Researcher: The target is the biotin carboxyl carrier protein subunit of acetyl-CoA carboxylase from a Euryarchaeota archaeon: MVEDTPYRVEIQDLLHAPTADRDAPGTASTAGRVEVRPPMPGRIVRVAVKPGDRVARHAPLAVLEAMKMQNEIPAPVAGHVREVRVKVGQGVLASDVLVVLEPE

The starting nanobody, numbered sequentially along its chain, is: QVQLQESGGGTVQPGGSLKLSCSAAPESAYLLGGMGWFRQAPGQEREFVAGIWLDDGYAYYADSVKGRFTISRDNAMNAVYLQMNSVKAEDTAVYYCAALSPSGTSLGYEGMDYWGQGTQVTVSS

In silico complex, binder last:
């Protein structure tokens, strides 16, 4: 790894193996986390997941109301829900993180 | 029907340790996808403590117990354990084992399909 692949800096090389700690106490890997954002500003009208849940790819995570339309926000990958950063009724911008997933 | 059997409850001093166990009969194993622990203090609602997915071992903890409690699984014994370290008076409660089917997706209270009878943990000086 050191000689054959980039290393040193970012820690770039610097690795929490994403799957290595499944049984480890309380600690979730930070590598490979996926931040899910809305496609446009709006208001959260439903949150379909809780921290600790597992989701399949495309599973609904939340529903956003924008321009009088409800938009389902799907999981881009299968995995586990690490964080839910929004509540029903909350206004969000396209830059806001709604859910953090840990990919399988 | 799945019957969950808890054990290991009792009295422990603050700062001490206790290990809870929860098992199901081997013939029930195919009905279980995840298991966890909840607790209920007098006058309180039942709250999530820790849960674990049995297929991949992914575990999740309530903030109040992170770093002190560890959930683990033993799929051969069809069991899960809660190692409780550095216990505090506020950990006093009835602890319930719960489980959900392989098609379940949530470790939360509403996602659980099966419940044990509960085991008392009392933290006292």
């Amino acid at each position: 790894m050191v000689e054959d692949t980039p290393y040193r800096v970012e820690i770039q090389d610097l690795l929490h193996a994403p799957t290595a700690d499944r049984d480890a106490p309380g600690t979730a890997s930070t590598a490979g986390r996926v931040e899910v954002r809305p496609p446009m500003p709006g208001r959260i009208v439903r949150v379909a997941v809780k921290p600790g849940d597992r989701v399949a790819r495309h599973a609904p995570l939340a529903v956003l109301e924008a321009m009088k339309m409800q938009n389902e926000i799907p999981a881009p990958v299968a995995g586990h829900v690490r964080e839910v950063r929004v509540k029903v009724g909350q206004g969000v911008l396209a830059s806001d993180v709604l859910v953090v997933l840990e990919p399988e | 029907q799945v019957q969950l059997q808890e054990s290991g409850g009792g009295t422990v001093q603050p700062g001490g340790s206790l290990k809870l166990s929860c098992s199901a009969a081997p013939e029930s194993a195919y009905l279980l996808g995840g298991m966890g622990w909840f607790r209920q203090a007098p006058g309180q609602e039942r709250e999530f403590v820790a849960g674990i997915w049995l297929d991949d071992g992914y575990a999740y903890y309530a903030d109040s117990v992170k770093g002190r409690f560890t959930i683990s699984r033993d799929n051969a014994m069809n069991a899960v354990y809660l190692q409780m370290n550095s216990v505090k008076a506020e950990d006093t409660a009835v602890y319930y084992c719960a489980a959900l089917s392989p098609s379940g997706t949530s470790l939360g209270y509403e996602g659980m399909d099966y419940w044990g009878q509960g085991t008392q943990v009392t933290v006292s000086s």

Modeller: Every structure and outcome here comes from computational prediction, not from laboratory measurement.

Researcher: What happens on changing the nanobody's tyrosine 58 to asparagine, threonine 105 to valine and serine 106 to threonine?

Modeller: Computed binding goes down sharply. At the start, Tyr58 in the CDR2 loop rests against target His80 and Glu102. In CDR3, Thr105 forms a backbone-to-backbone hydrogen bond with target Arg54, and Ser106 hydrogen-bonds to target Asp53. The mutant has no reliable pose, so the damage cannot be traced to one replacement.

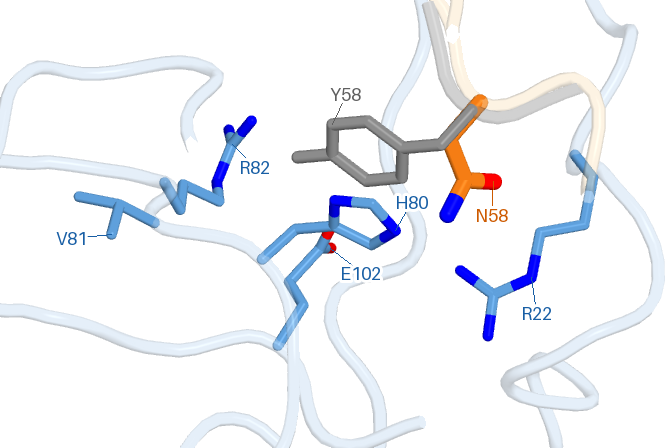
Tyrosine 58 to asparagine near target His80 and Glu102, with the old side chain gray, the new one orange and target residues blue. Here and below, any dashes link polar atoms that lie close in one sampled model; some don't hold up in repeat predictions, and the text doesn't count them.

Researcher: And aspartate 56 to leucine, tyrosine 58 to glycine, tyrosine 60 to arginine and glycine 104 to valine?

Modeller: Computed binding falls far, and the nanobody's placement becomes uncertain. Its Asp56 hydrogen-bonds to target His80, which leucine's side chain cannot do, and its Tyr60 covers target Pro51 and Gly52. Removing two rings probably costs much of the packing.

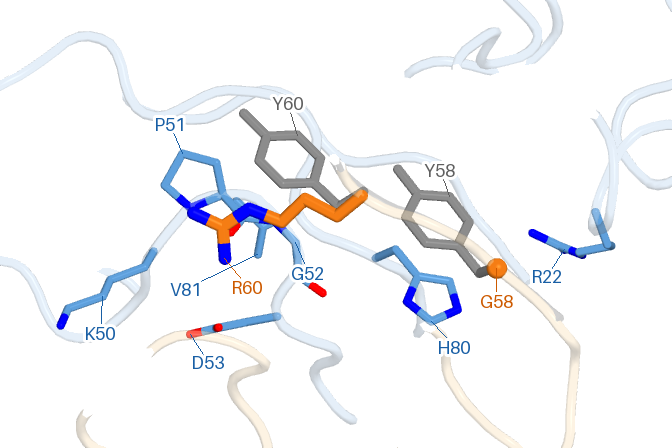
Tyrosine 60 to arginine and tyrosine 58 to glycine, near target Pro51, Gly52 and His80.

Researcher: What about tyrosine 58 to glutamate, tyrosine 60 to phenylalanine, glycine 104 to proline and leucine 107 to glutamine?

Modeller: There is a steep drop in computed binding, with no dependable pose. Glutamate 58 might be repelled by target Glu102, and proline could distort CDR3 beside its backbone bond. The original Leu107 only grazes target Gly52 and Asp53.

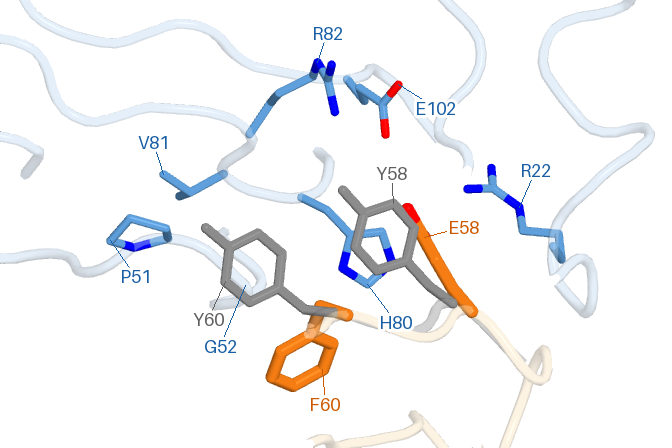
Tyrosine 60 to phenylalanine and tyrosine 58 to glutamate, near target Pro51, His80 and Glu102.

Researcher: Glycine 34 to alanine, aspartate 56 to threonine and tyrosine 58 to phenylalanine?

Modeller: Computed binding goes up, and this mutant replaces the start as the baseline for further changes. Thr56 keeps the hydrogen bond to target His80 and also packs against it. Phe58, lacking tyrosine's hydroxyl, reaches target Gly52 and Arg82 as well as His80 and Glu102. The pose shifts and nanobody Glu110 loses its salt bridge to target Lys50, a cost the added packing may outweigh. Ala34 makes no steady contact, and no replacement can take sole credit.

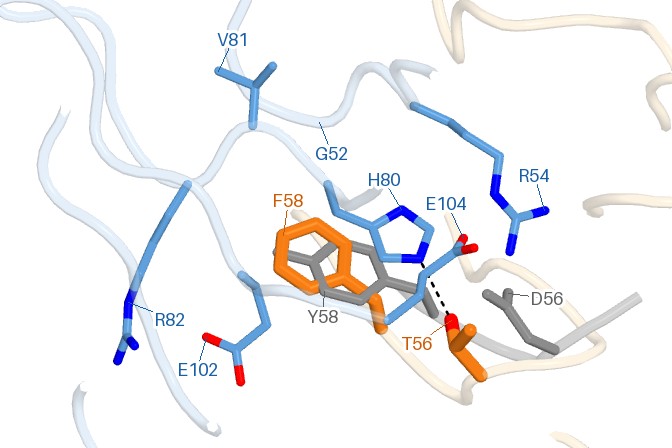
Tyrosine 58 to phenylalanine and aspartate 56 to threonine, near target His80, Arg82 and Glu102.

Researcher: How do tryptophan 53 to tyrosine and phenylalanine 58 to lysine fare?

Modeller: They send computed binding far down. The baseline's Trp53 hydrogen-bonds to the backbone of target Gly52 and lies against Arg54 and His80. Tyrosine may not reproduce that geometry, and lysine offers no flat ring, but the pose is too uncertain to confirm either idea.

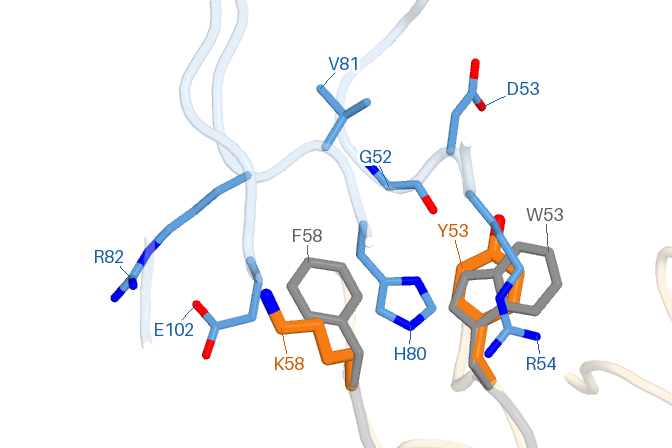
Phenylalanine 58 to lysine and tryptophan 53 to tyrosine, near target Gly52, Arg54 and His80.

Researcher: Threonine 105 to glycine with glycine 108 to phenylalanine?

Modeller: Computed binding drops heavily, leaving no trustworthy pose. The old contacts do not explain it: Thr105 binds target Arg54 through backbone atoms that glycine also has, and Gly108 has no steady contact. Glycine at 105 might make the loop too flexible.

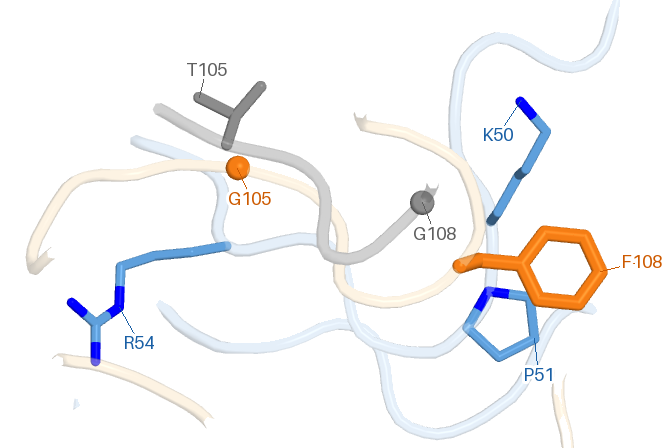
Threonine 105 to glycine and glycine 108 to phenylalanine, with target Lys50, Pro51 and Arg54.

Researcher: What of phenylalanine 58 to isoleucine and glycine 104 to serine?

Modeller: Computed binding goes down a long way, and the mutant cannot be placed confidently. Isoleucine is hydrophobic but branched, so the target surface around His80 may need a flat ring. Nanobody Gly104 has no steady contact, though replacing it could alter the loop's shape.

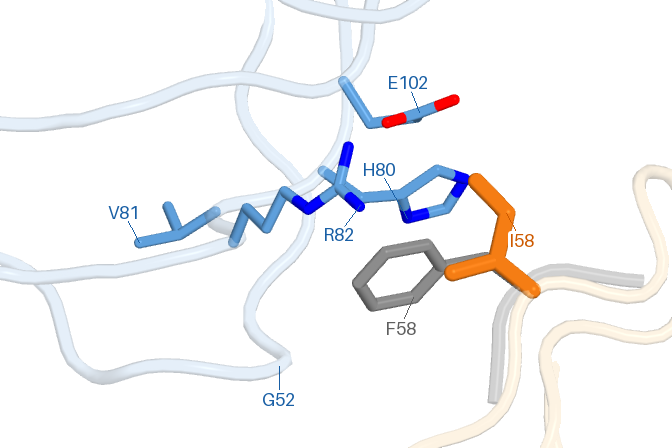
Phenylalanine 58 to isoleucine, near target His80, Arg82 and Glu102.

Researcher: Tyrosine 60 to phenylalanine and threonine 105 to serine?

Modeller: Computed binding holds about level, and the baseline stays. Despite a shifted pose, Phe60 still covers target Pro51 and Gly52, and Ser105 keeps the backbone bond to target Arg54. Tyrosine's hydroxyl and threonine's methyl both look dispensable here.

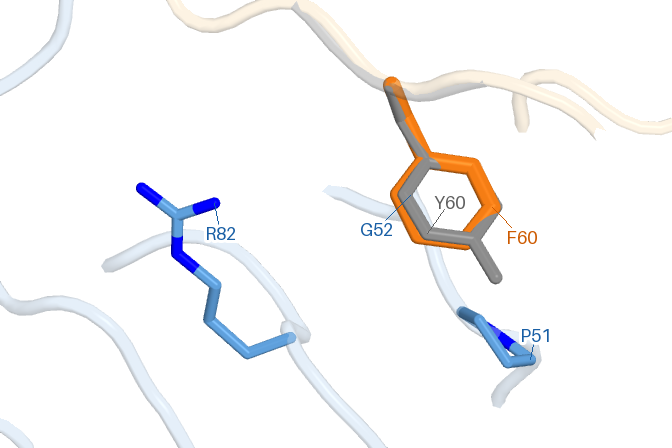
Tyrosine 60 to phenylalanine, near target Pro51 and Gly52.

Researcher: And threonine 56 to aspartate, phenylalanine 58 to tyrosine and methionine 112 to phenylalanine?

Modeller: Computed binding goes down. The pose shifts and salt bridges form, from Asp56 to target Arg54 and from Glu110 to target Lys50. However, Asp56 sits near the like charge of target Glu104 and, while still hydrogen-bonded to His80, no longer packs against it. Tyr58 loses target Gly52 and Arg82, and Phe112 makes no steady contact. Added salt bridges apparently do not offset the other changes.

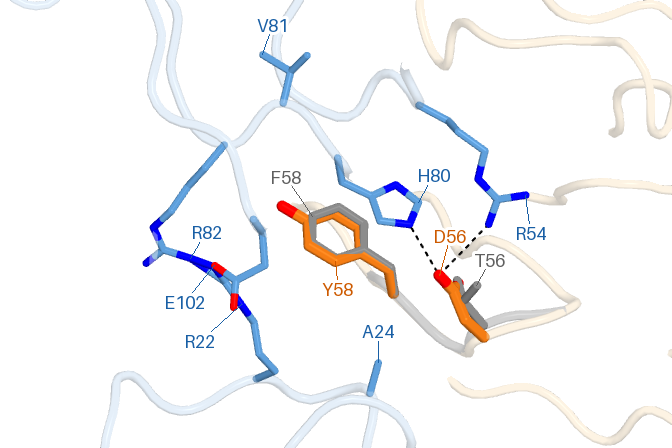
Phenylalanine 58 to tyrosine and threonine 56 to aspartate, near target Arg54, His80 and Glu102.

Researcher: What comes of threonine 105 to serine with glycine 108 to tyrosine?

Modeller: Computed binding rises, making this the baseline. The pose shifts, and where glycine has no steady contact, Tyr108 lies against target Lys50 and Pro51 and hydrogen-bonds to the Pro51 backbone. A ring suits proline and the hydrocarbon stretch of lysine. Ser105 simply keeps its bond to target Arg54, so the new contacts are the likelier cause, though the replacements come together.

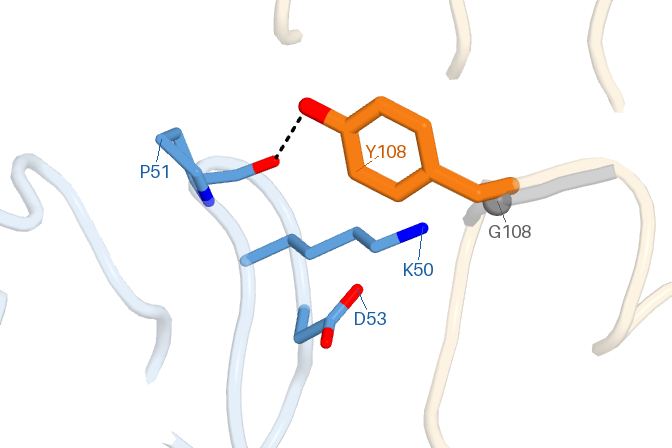
Glycine 108 to tyrosine, near target Lys50 and Pro51.

Researcher: Serine 101 to arginine and serine 105 to threonine?

Modeller: This pair lifts computed binding, and both join the baseline. The contacts do not show why: Arg101 has no steady partner on the target, and Thr105 makes the same backbone bond to target Arg54.

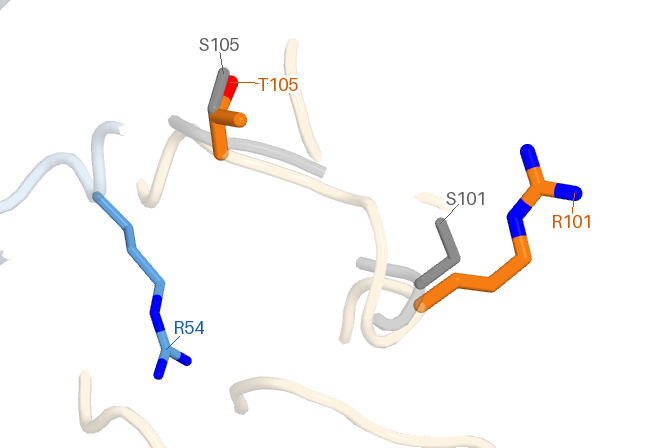
Serine 105 to threonine and serine 101 to arginine, with target Arg54.

Researcher: How about tryptophan 53 to glutamate, phenylalanine 58 to histidine, tyrosine 60 to phenylalanine and serine 106 to arginine?

Modeller: Computed binding plunges, with no credible pose. In this baseline Trp53 also touches target Asp53, so glutamate would swap a broad ring for a possibly repelled charge. Histidine makes position 58 more polar, and arginine may be too bulky where Ser106 bonds to target Asp53.

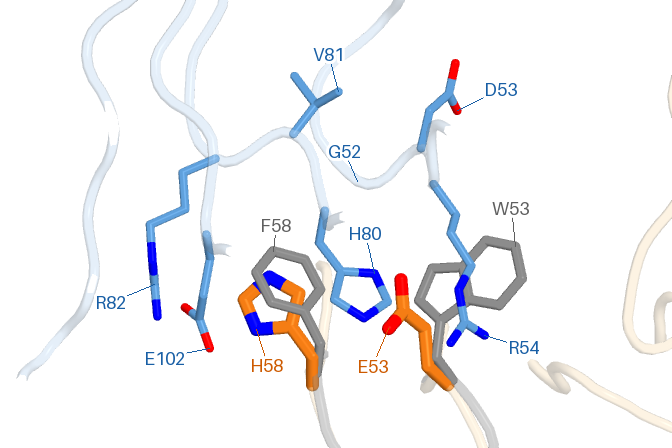
Tryptophan 53 to glutamate and phenylalanine 58 to histidine, near target Asp53, Arg54 and His80.

Researcher: Tryptophan 53 to tyrosine, phenylalanine 58 to glycine, serine 106 to valine and glutamate 110 to glutamine?

Modeller: The fall in computed binding is large, and the pose is unresolved. Both rings against target His80 are altered or removed, and valine has no hydroxyl for target Asp53. Glutamine cannot keep Glu110's salt bridge to target Lys50, which is present again in this baseline.

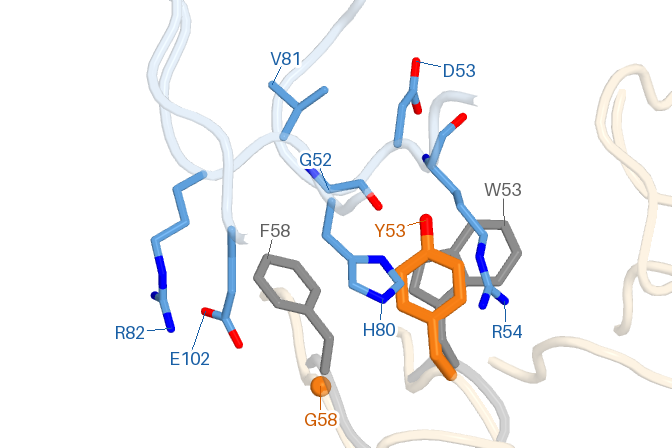
Tryptophan 53 to tyrosine and phenylalanine 58 to glycine, near target Gly52, His80 and Arg82.

Researcher: And tryptophan 53 to tyrosine with phenylalanine 58 to glutamine?

Modeller: Computed binding again goes far down, without a reliable pose. Glutamine is neutral, so unlike the lysine mutant this one adds no charge. Lost packing around target His80 could explain both, though neither separates position 53 from 58.

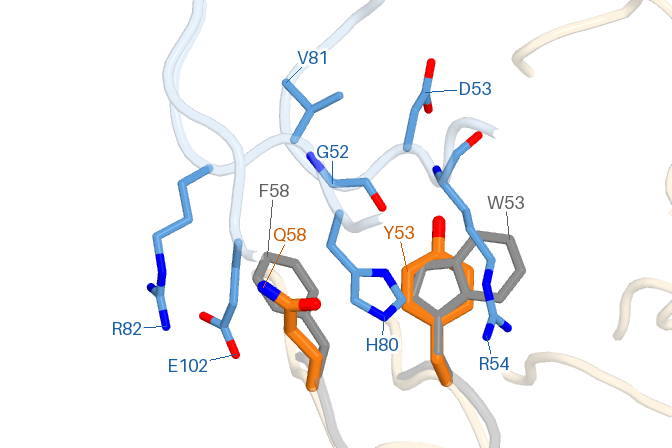
Tryptophan 53 to tyrosine and phenylalanine 58 to glutamine, near target Arg54, His80 and Glu102.

Researcher: Threonine 56 to serine, phenylalanine 58 to tyrosine, tyrosine 60 to histidine and threonine 105 to serine?

Modeller: These bring computed binding down. Ser56 keeps the hydrogen bond to target His80 but loses the packing, and Tyr58 again misses target Gly52 and Arg82. His60 and Ser105 preserve the existing contacts, which points tentatively to positions 56 and 58.

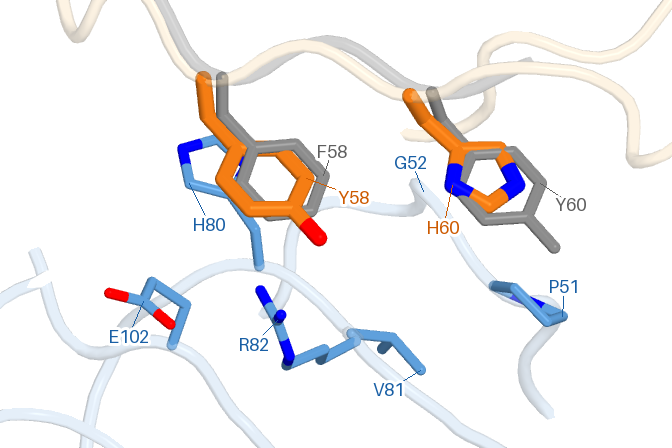
Phenylalanine 58 to tyrosine and tyrosine 60 to histidine, near target Pro51, Gly52 and His80.

Researcher: What about leucine 31 to arginine, leucine 100 to alanine, tyrosine 108 to tryptophan and aspartate 113 to alanine?

Modeller: Computed binding goes up, and all four enter the baseline. Trp108 keeps the contact with target Lys50 and the bond to the Pro51 backbone, although it no longer packs against Pro51. The other positions have no steady target contact before or after, so the contacts leave the gain unexplained.

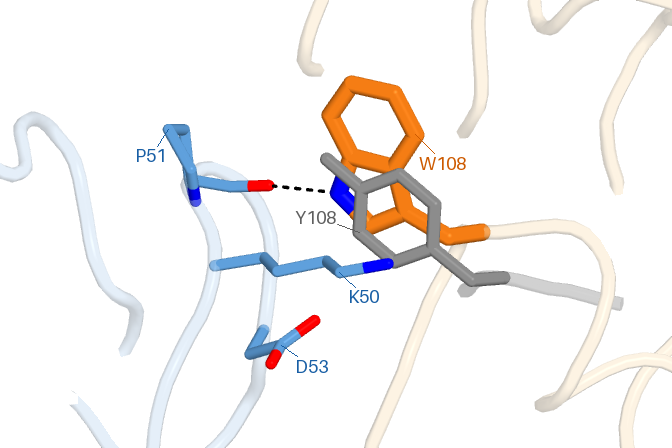
Tyrosine 108 to tryptophan, near target Lys50 and Pro51.

Researcher: Aspartate 55 to glutamate, phenylalanine 58 to glycine, serine 106 to threonine and leucine 107 to isoleucine?

Modeller: Computed binding drops steeply, and no pose is convincing. Glycine removes the ring lying against target His80, Arg82 and Glu102. The milder replacements might also disturb Asp55's salt bridge to target Arg54, Ser106's bond to target Asp53 and Leu107's contact with target Gly52.

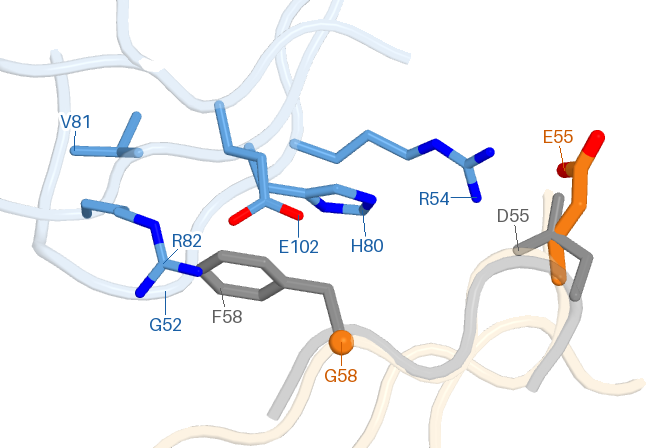
Phenylalanine 58 to glycine and aspartate 55 to glutamate, near target Arg54, His80 and Arg82.

Researcher: Which design comes out best?

Modeller: The current baseline, whose computed binding is far above the start's. It carries Arg31, Ala34, Thr56, Phe58, Ala100, Arg101, Trp108 and Ala113: QVQLQESGGGTVQPGGSLKLSCSAAPESAYRLGAMGWFRQAPGQEREFVAGIWLDTGFAYYADSVKGRFTISRDNAMNAVYLQMNSVKAEDTAVYYCAAARPSGTSLWYEGMAYWGQGTQVTVSS

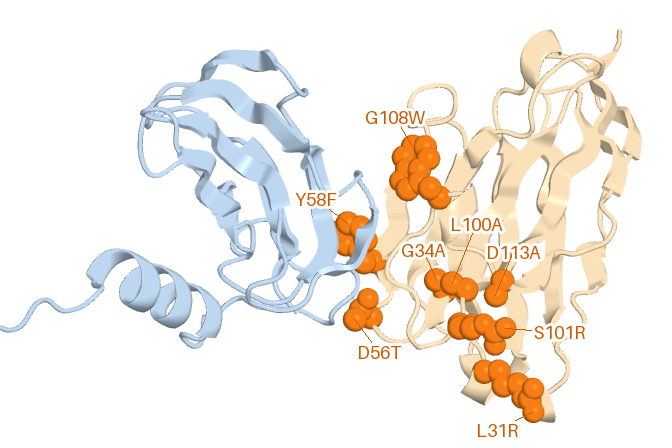
The final complex, with the target pale blue, the nanobody pale orange and side chains that differ from the start as orange spheres.

Researcher: So what does this target want from a binder?

Modeller: The predictions favor close packing by CDR2 around target His80: tryptophan at 53, phenylalanine at 58, and threonine at 56, which both hydrogen-bonds and packs. Asp55 pairs with target Arg54, and a ring at 60, where phenylalanine seems as good as tyrosine, covers target Pro51 and Gly52.

In CDR3, they favor threonine or serine at 105 for the backbone bond to target Arg54, and a large, hydrogen-bonding aromatic at 108 beside target Lys50 and Pro51. The best design also keeps Ser106 against target Asp53, Leu107 against Gly52 and Glu110 against Lys50.

They disfavor non-aromatic residues at 58, replacing Trp53 or Ser106, glycine at 105, and trading packing for salt bridges. Every mutant combines replacements, so each of these single-position preferences remains an inference.